A binder for this archaeal cytidyltransferase-like domain-containing protein has to engage a chemically mixed surface. Aromatic side chains lie among acidic residues, histidines and exposed loop backbone, so the problem is to cover nonpolar patches without leaving the neighbouring polar groups short of partners.

Target sequence: MSIPKRIGYLAGVFDYCHKGHINIIKKSLKKCDQLVLAVVSDNYANQYKNQKIKHNENKRVSMIKNLDLEIEIVIVDNNEHRPFYEKYGVTHIFHGTDWEKEPYIDFMGRETIEKREIDVVMLPHTPNISSTKIRESEQKHGKNENCTRS

Starting minibinder, 66 residues: MTPKDRKVLKMIEIAARRLKGLSIGQVQEHIFFYNGMIQKYDLAPEVIERLQESIKVFEKRLEELQ

Folding the sequences together gives this model.
Amino acid sequence: MSIPKRIGYLAGVFDYCHKGHINIIKKSLKKCDQLVLAVVSDNYANQYKNQKIKHNENKRVSMIKNLDLEIEIVIVDNNEHRPFYEKYGVTHIFHGTDWEKEPYIDFMGRETIEKREIDVVMLPHTPNISSTKIRESEQKHGKNENCTRS
Amino acid sequence: MTPKDRKVLKMIEIAARRLKGLSIGQVQEHIFFYNGMIQKYDLAPEVIERLQESIKVFEKRLEELQ
């Protein structure tokens, strides 16, 4: 018996692959069988004259590859993600909870998302969900070990 | 003002309150996303102006984090 594959899609600039980025990628991998990581190209990123990107796309991709995670990396040249949903059979779209879900769905192509029944999953990447203050100043990277009884 | 305009204004307000807790990468992502919205969405002129103002605030924050 075959269970349908869950194909995740996570888009971003990933200019610095710090612990927050790593946490979101790892949380996404726990919720899918295959993850497509869509990295914004230099050409796309540089369309906006006030956009300040520190690393070129090759460096950004290299930093992701150095994580040694089971991910498929693709380069996106524009904000049209729908062709990738079709190409890879995307079933899940992930993003950080630092964004509002409804506007993000609109931006990512609501009609196609709904038609293909893609599940959009917002994932926390910061430890401040509980607002516990113990050790938050020492560890700002996605750790939720604090007391939550408030 | 359309429902879409109201969603964007609310998003801008919420993001501004979260700004100090955002990492360099998250600030860059917001700036990138806001620029995309200005180009892609058919937003009221006053909402576009608010997005542009928010971009400047996020750019200043980005400089502080670098």

The binder's second helix runs across the site. Its first helix approaches target Glu100, Pro103 and Asp106, and its third passes target Asn50. All structures and outcomes here come from computer prediction, with none measured by experiment. Each round makes one or more substitutions in the parent sequence, the best-ranked binder up to that point, and is compared with it.

## Round 1: Met37→Ile

Met37→Ile, in helix 2, ranks higher and becomes the parent sequence. Both side chains rest against target Phe107, and the less flexible isoleucine may hold that contact more steadily in this setting. Elsewhere, binder Gln39 and Gln66 gain hydrogen bonds to target Gln47 and Tyr16, while binder Tyr41 loses contact with target Pro103 and Asp106.

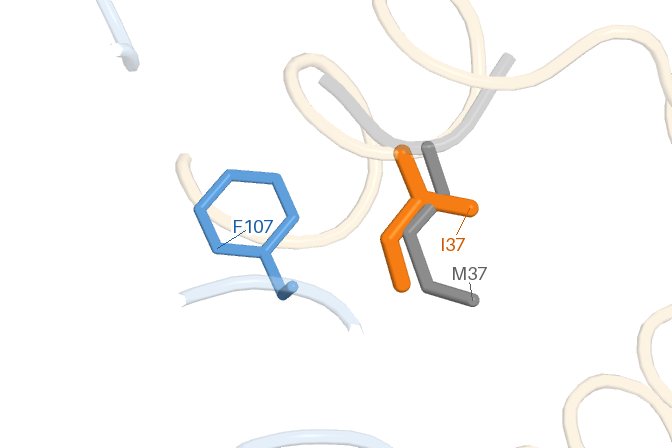
Met37→Ile beside target Phe107, with the old side chain in gray, the new one in orange and the target in blue. The close-ups each come from a single predicted structure, whose polar contacts are dashed; the text counts only contacts that most of the models share.

## Round 2: Leu65→Val

With Leu65→Val in helix 3, the modelled interaction gets weaker, and leucine is retained. Neither residue makes lasting contact with the target. Binder Gln26 loses a hydrogen bond to target Asp98, but nothing at position 65 directly explains the result.

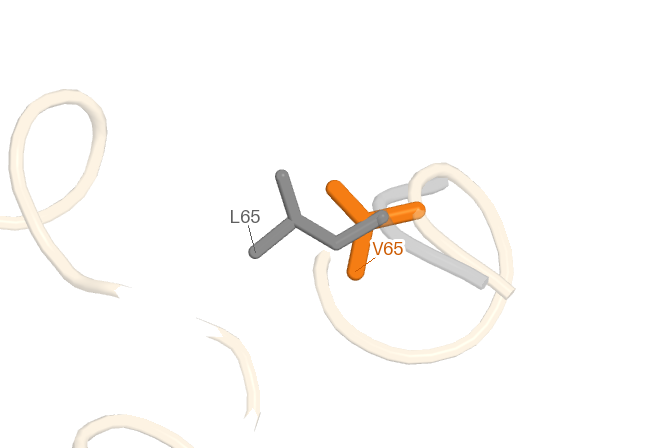
Leu65→Val, with no target residue near enough to show.

## Round 3: Glu29→Asp and Phe32→Asn

Together, Glu29→Asp and Phe32→Asn in helix 2 rank far lower and are dropped. In the parent sequence, Glu29 hydrogen-bonds to target His21 and the backbone of Val13 and Phe14, while Phe32 nestles among target Val13, Val40, Tyr44, Ala45, Tyr48 and Gln51. The variant cannot be placed reliably on the target. Aspartate may fall short of the backbone, and asparagine would fill a largely hydrophobic pocket poorly, but their effects cannot be separated.

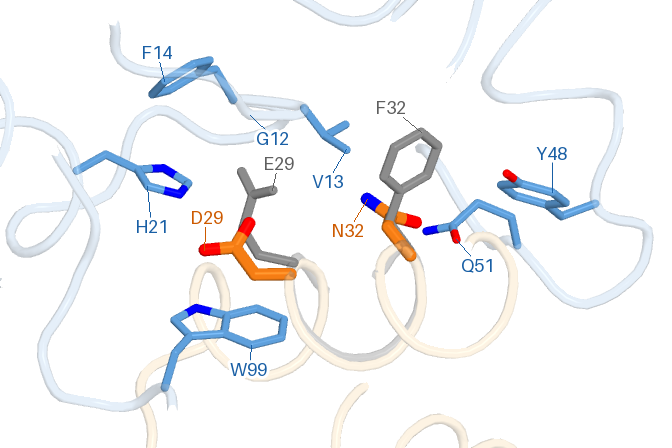
Glu29→Asp and Phe32→Asn laid onto the parent's pose, near target Val13, Phe14, His21, Tyr48 and Gln51.

## Round 4: Gly25→Glu

Gly25→Glu in helix 2 makes the design far less likely to bind, by the model, so glycine stays. Glycine only grazes target His18 and His21, and the variant has no dependable bound arrangement. One possible cause is the cost of confining a charged carboxylate at this part of the interface.

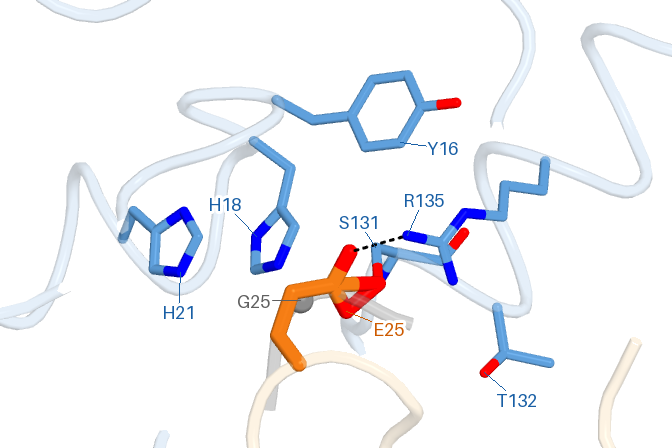
Gly25→Glu near target Tyr16, His18, His21 and Arg135.

## Round 5: Ser23→Leu

Ser23→Leu, in the loop before helix 2, leaves the ranking essentially unchanged and is not kept. Where serine brushes target His18, leucine lies against both His18 and Ile129, and binder Gln28 also reaches target Ile53. The added packing brings no evident predicted benefit.

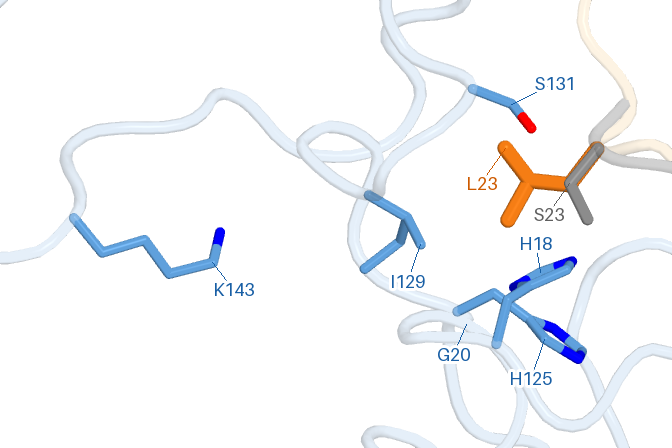
Ser23→Leu near target His18, His125 and Ile129.

## Round 6: Leu65→Tyr

Leu65→Tyr underperforms in silico and is set aside. Tyrosine has no persistent target contact either, and the adjacent binder Gln66 loses its hydrogen bond to target Tyr16. Since both a smaller and a larger residue rank lower, leucine may help to stabilize the end of helix 3.

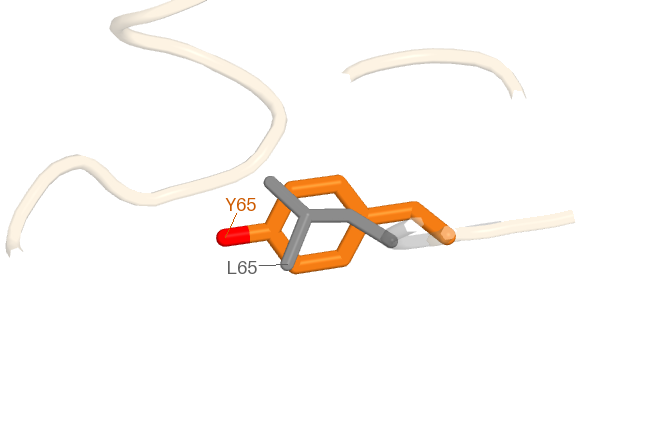
Leu65→Tyr, with no target residue within drawing range.

## Round 7: Phe33→Ile

Phe33→Ile in helix 2 is expected to enhance affinity and is carried forward. Isoleucine keeps the contacts with target Trp99 and Phe107 but gives up Tyr104. Binder Met11 and Tyr34 now meet target Trp99, and binder Gln28 meets target Ile53, although hydrogen bonds to target Asp98 and Phe14 are lost. A more compact side chain may let its neighbours close around the tryptophan.

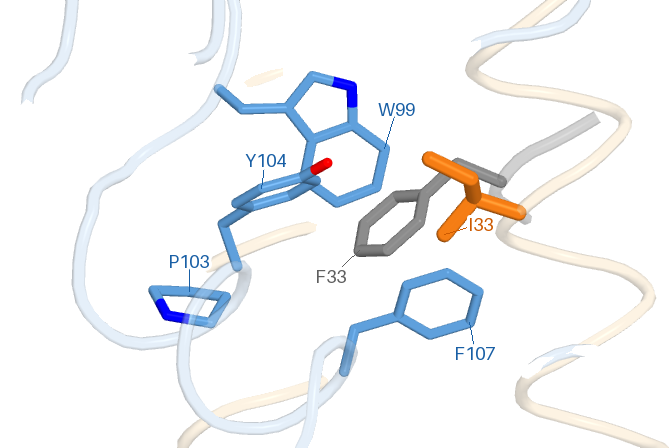
Phe33→Ile among target Trp99, Pro103, Tyr104 and Phe107.

## Round 8: Gln28→Ile

The modelled interaction becomes much weaker with Gln28→Ile in helix 2, and the parent sequence stands. Glutamine hydrogen-bonds to target Asp15 and the Lys52 backbone, and its own backbone bonds to target Gln51. Isoleucine still packs in this region but makes none of these bonds. New contacts from binder Glu59 and Leu62 to target Lys52 do not compensate, suggesting that the polar pairing matters most here.

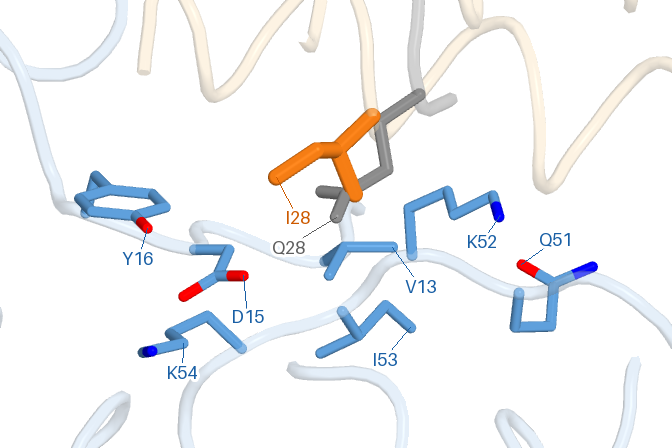
Gln28→Ile near target Asp15, Tyr16, Gln51, Lys52 and Ile53.

## Round 9: Glu29→Arg

Glu29→Arg ranks far below the parent sequence and is discarded. Glutamate hydrogen-bonds to the backbone of target Val13, whereas the arginine variant yields no trustworthy complex. Backbone NH groups suit an acceptor such as carboxylate, so a longer, positively charged donor is probably mismatched.

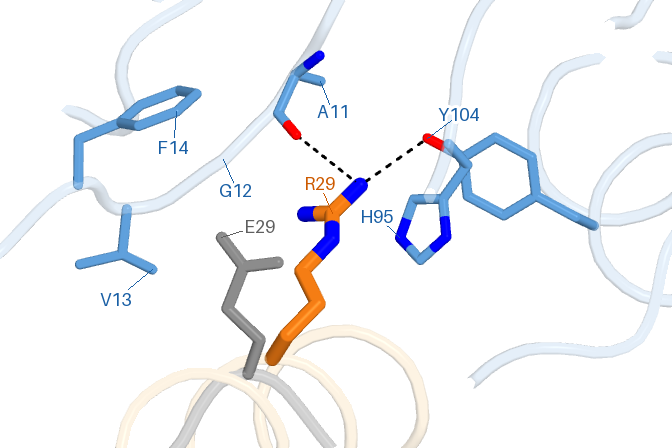
Glu29→Arg beside target Gly12, Val13, Phe14 and His95.

## Round 10: Tyr34→Met

Tyr34→Met in helix 2 is expected to reduce affinity, so tyrosine remains. Its ring leans on target Trp99, which methionine scarcely reaches. Binder Arg18 also loses its salt bridge to target Glu100 and its hydrogen bond to the Asp98 backbone. These losses plausibly outweigh contacts regained with target Phe14 and Tyr104.

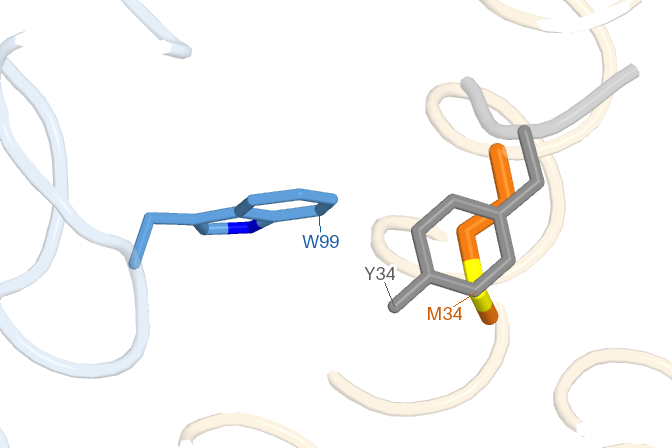
Tyr34→Met next to target Trp99.

## Round 11: Lys7→Arg and Leu62→Phe

Combining Lys7→Arg in helix 1 with Leu62→Phe in helix 3 outperforms the parent sequence in silico, and both are adopted. Arginine preserves the salt bridge to target Asp106 and adds contact with Glu102, though it remains near the like-charged Arg110. Phenylalanine settles against target Tyr16 and Lys52, where leucine had no stable contact. Binder Tyr41 gains a hydrogen bond to the target Asp106 backbone, while binder Gln66 loses its bond to target Tyr16. Either substitution, or both, could account for the gain.

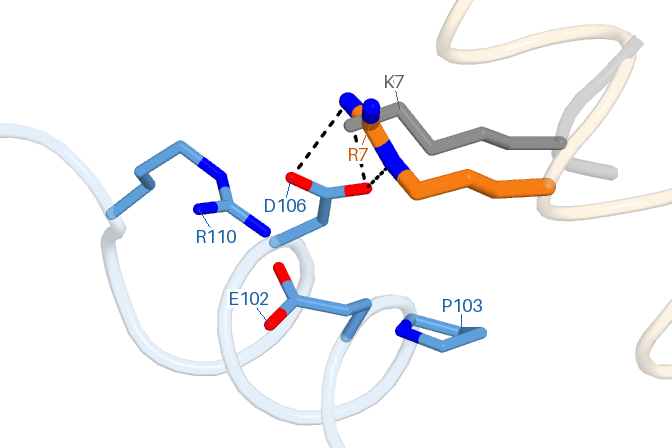
Lys7→Arg near target Glu102, Pro103, Asp106 and Arg110.

## Round 12: Ile37→Met

The reversion Ile37→Met ranks about level with the parent sequence, which keeps isoleucine. Either residue touches target Phe107, and no other contacts change. The advantage seen in round 1 may therefore depend on the surrounding binder residues, which now include Ile33.

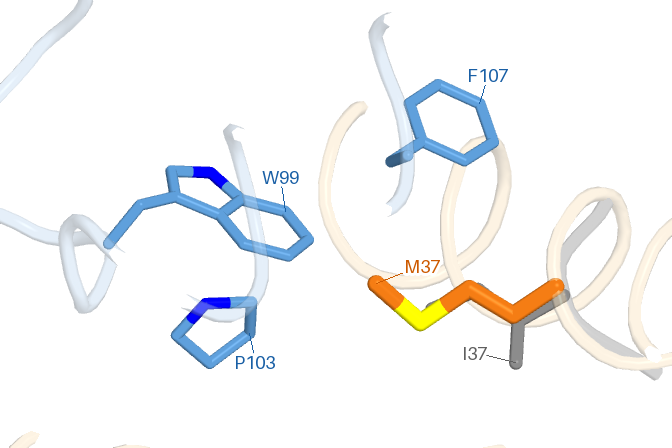
Ile37→Met near target Trp99, Pro103 and Phe107.

## Round 13: Ile33→Tyr

Ile33→Tyr sharply weakens the modelled interaction and is rejected. Tyrosine meets target Trp99 and Phe107 just as isoleucine does, so the contacts alone do not explain the drop. Given that phenylalanine also ranks below isoleucine, ring bulk may be unfavorable, with a buried hydroxyl perhaps adding to the cost.

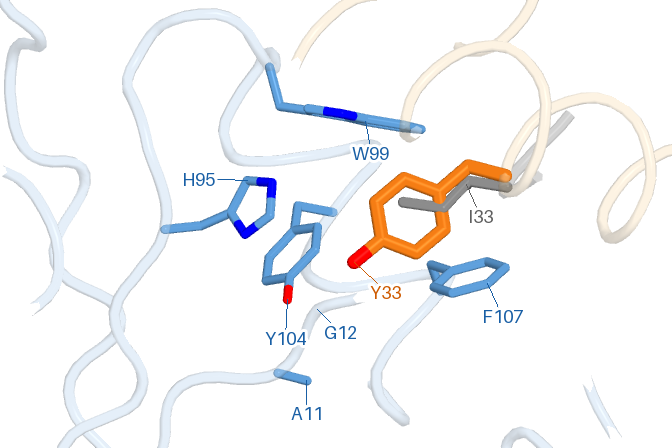
Ile33→Tyr among target His95, Trp99, Tyr104 and Phe107.

## Round 14: Tyr41→Leu

Tyr41→Leu, in the loop after helix 2, is more likely to bind, by the model, and enters the parent sequence. Leucine stays against target Asp106 but lacks tyrosine's hydrogen bonds to the Asp106 and Phe107 backbone. Meanwhile, binder Arg7 gains contact with target Pro103, binder Glu29 with target Gly12, and binder Gln39 hydrogen-bonds to target Asn79. The benefit may come indirectly, from a small reseating of the binder.

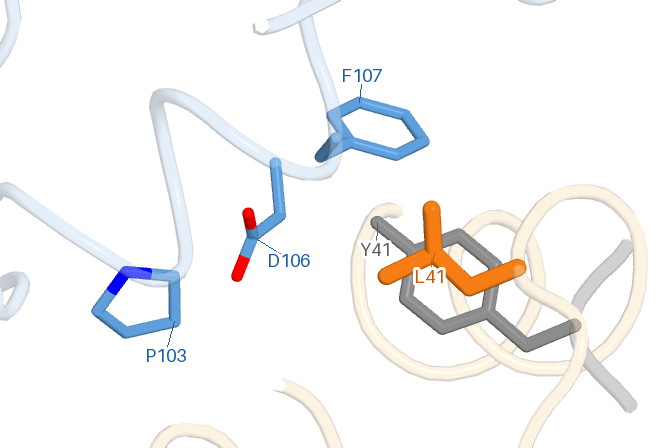
Tyr41→Leu beside target Pro103, Asp106 and Phe107.

## Round 15: Lys40→Leu and Phe62→Trp

Lys40→Leu in helix 2, paired with Phe62→Trp in helix 3, ranks lower, and neither is kept. Lysine both touches target Asn79 and Phe107 and hydrogen-bonds to their backbone, while leucine retains only the packing with Asn79. Tryptophan stays against target Lys52 but trades packing with Tyr16 for a hydrogen bond. Loss of the lysine's bonds is a plausible cause, although the pairing prevents firm attribution.

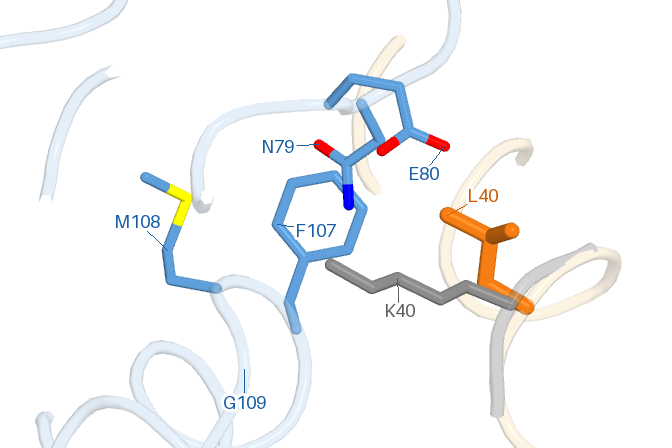
Lys40→Leu near target Asn79, Glu80, Phe107 and Met108.

## Round 16: Gly25→Met

Predicted binding is about the same with Gly25→Met, and glycine is retained. Methionine reaches target Tyr16, His18, Gly20 and His21, while binder Glu29 loses contact with target Gly12. There appears to be room for a long side chain, which points to charge rather than size as glutamate's problem in round 4.

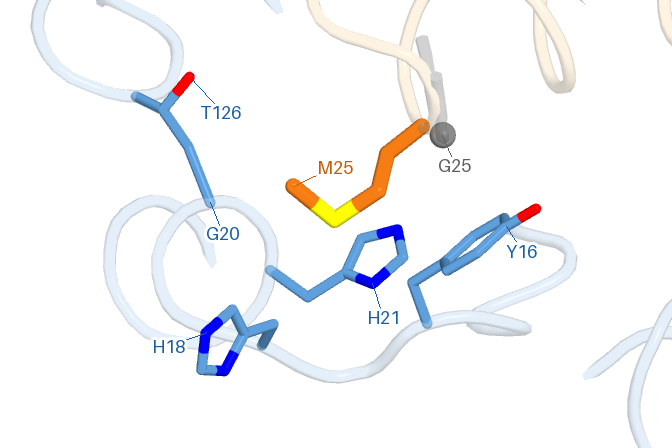
Gly25→Met among target Tyr16, His18, Gly20 and His21.

## Round 17: Ile33→Val

Ile33→Val performs comparably in silico, leaving the parent sequence as it is. Valine maintains the contacts with target Trp99 and Phe107, so isoleucine's extra carbon seems dispensable.

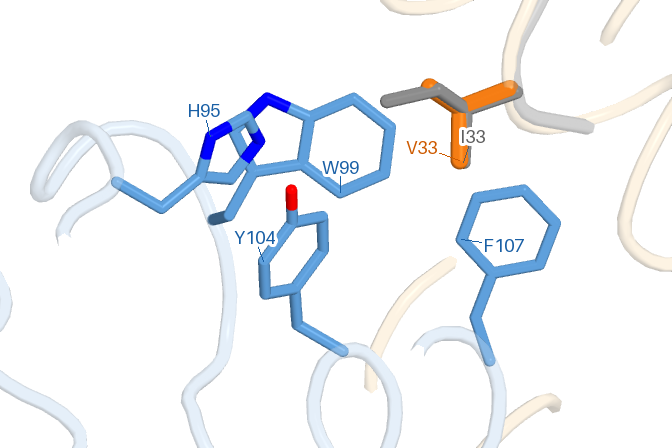
Ile33→Val near target His95, Trp99, Tyr104 and Phe107.

## Round 18: Ile14→His and His30→Phe

Ile14→His in helix 1 and His30→Phe in helix 2 are together expected to reduce affinity and are not adopted. The new histidine adds a hydrogen bond to target Glu100, and phenylalanine preserves packing with target Asp98 and Trp99. However, binder Arg18 loses its salt bridge to target Glu100 and its bonds to the Thr97 and Asp98 backbone. That disruption resembles round 10 and may explain the decline, but it cannot be assigned to either substitution alone.

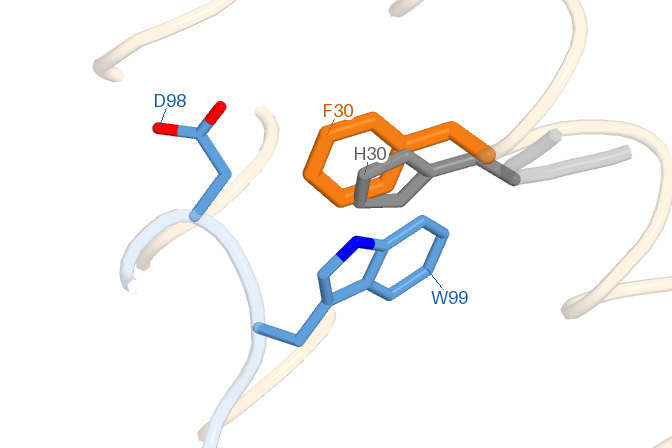
His30→Phe beside target Asp98 and Trp99.

## The resulting design

The best design overall comes from round 14 and ranks far higher than the start. It carries Lys7→Arg, Phe33→Ile, Met37→Ile, Tyr41→Leu and Leu62→Phe.

Final sequence: MTPKDRRVLKMIEIAARRLKGLSIGQVQEHIFIYNGIIQKLDLAPEVIERLQESIKVFEKRFEELQ

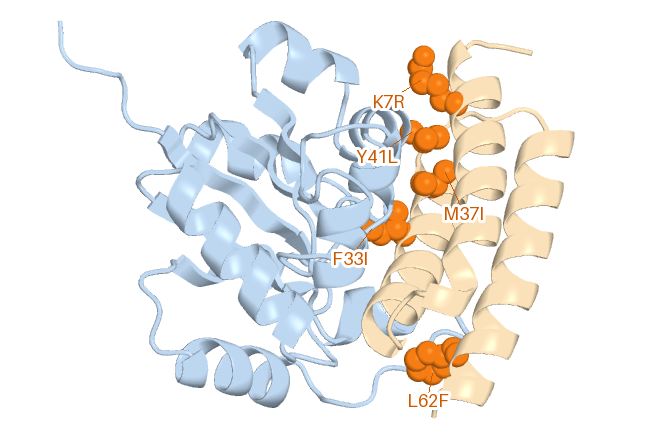
The final complex, with the target in pale blue, the binder in pale orange and the side chains that differ from the start as orange spheres.

The predictions favor an interface carried by helix 2, with polar and nonpolar groups matched locally. Binder Gln28 supplies an amide for target Asp15 and the Lys52 backbone, and binder Glu29 offers a carboxylate to the target Val13 backbone. Position 33 suits a compact branched residue, isoleucine or valine, against target Trp99 and Phe107. Tyrosine is preferred to methionine at 34, and either isoleucine or methionine serves at 37. Binder Phe32 in its hydrophobic pocket and Lys40 as a donor to the target backbone also look worth preserving, though each is changed only as part of a pair.

Beyond that helix, the model favors leucine at binder positions 41 and 65, the combination of Arg7 and Phe62, and apparently an intact salt bridge from binder Arg18 to target Glu100. It disfavors glutamate at 25, loss of hydrogen bonding at 28, charge reversal at 29 and aromatic rings at 33, especially tyrosine. Extra nonpolar contact at 23 or 25 is tolerated but offers no predicted gain.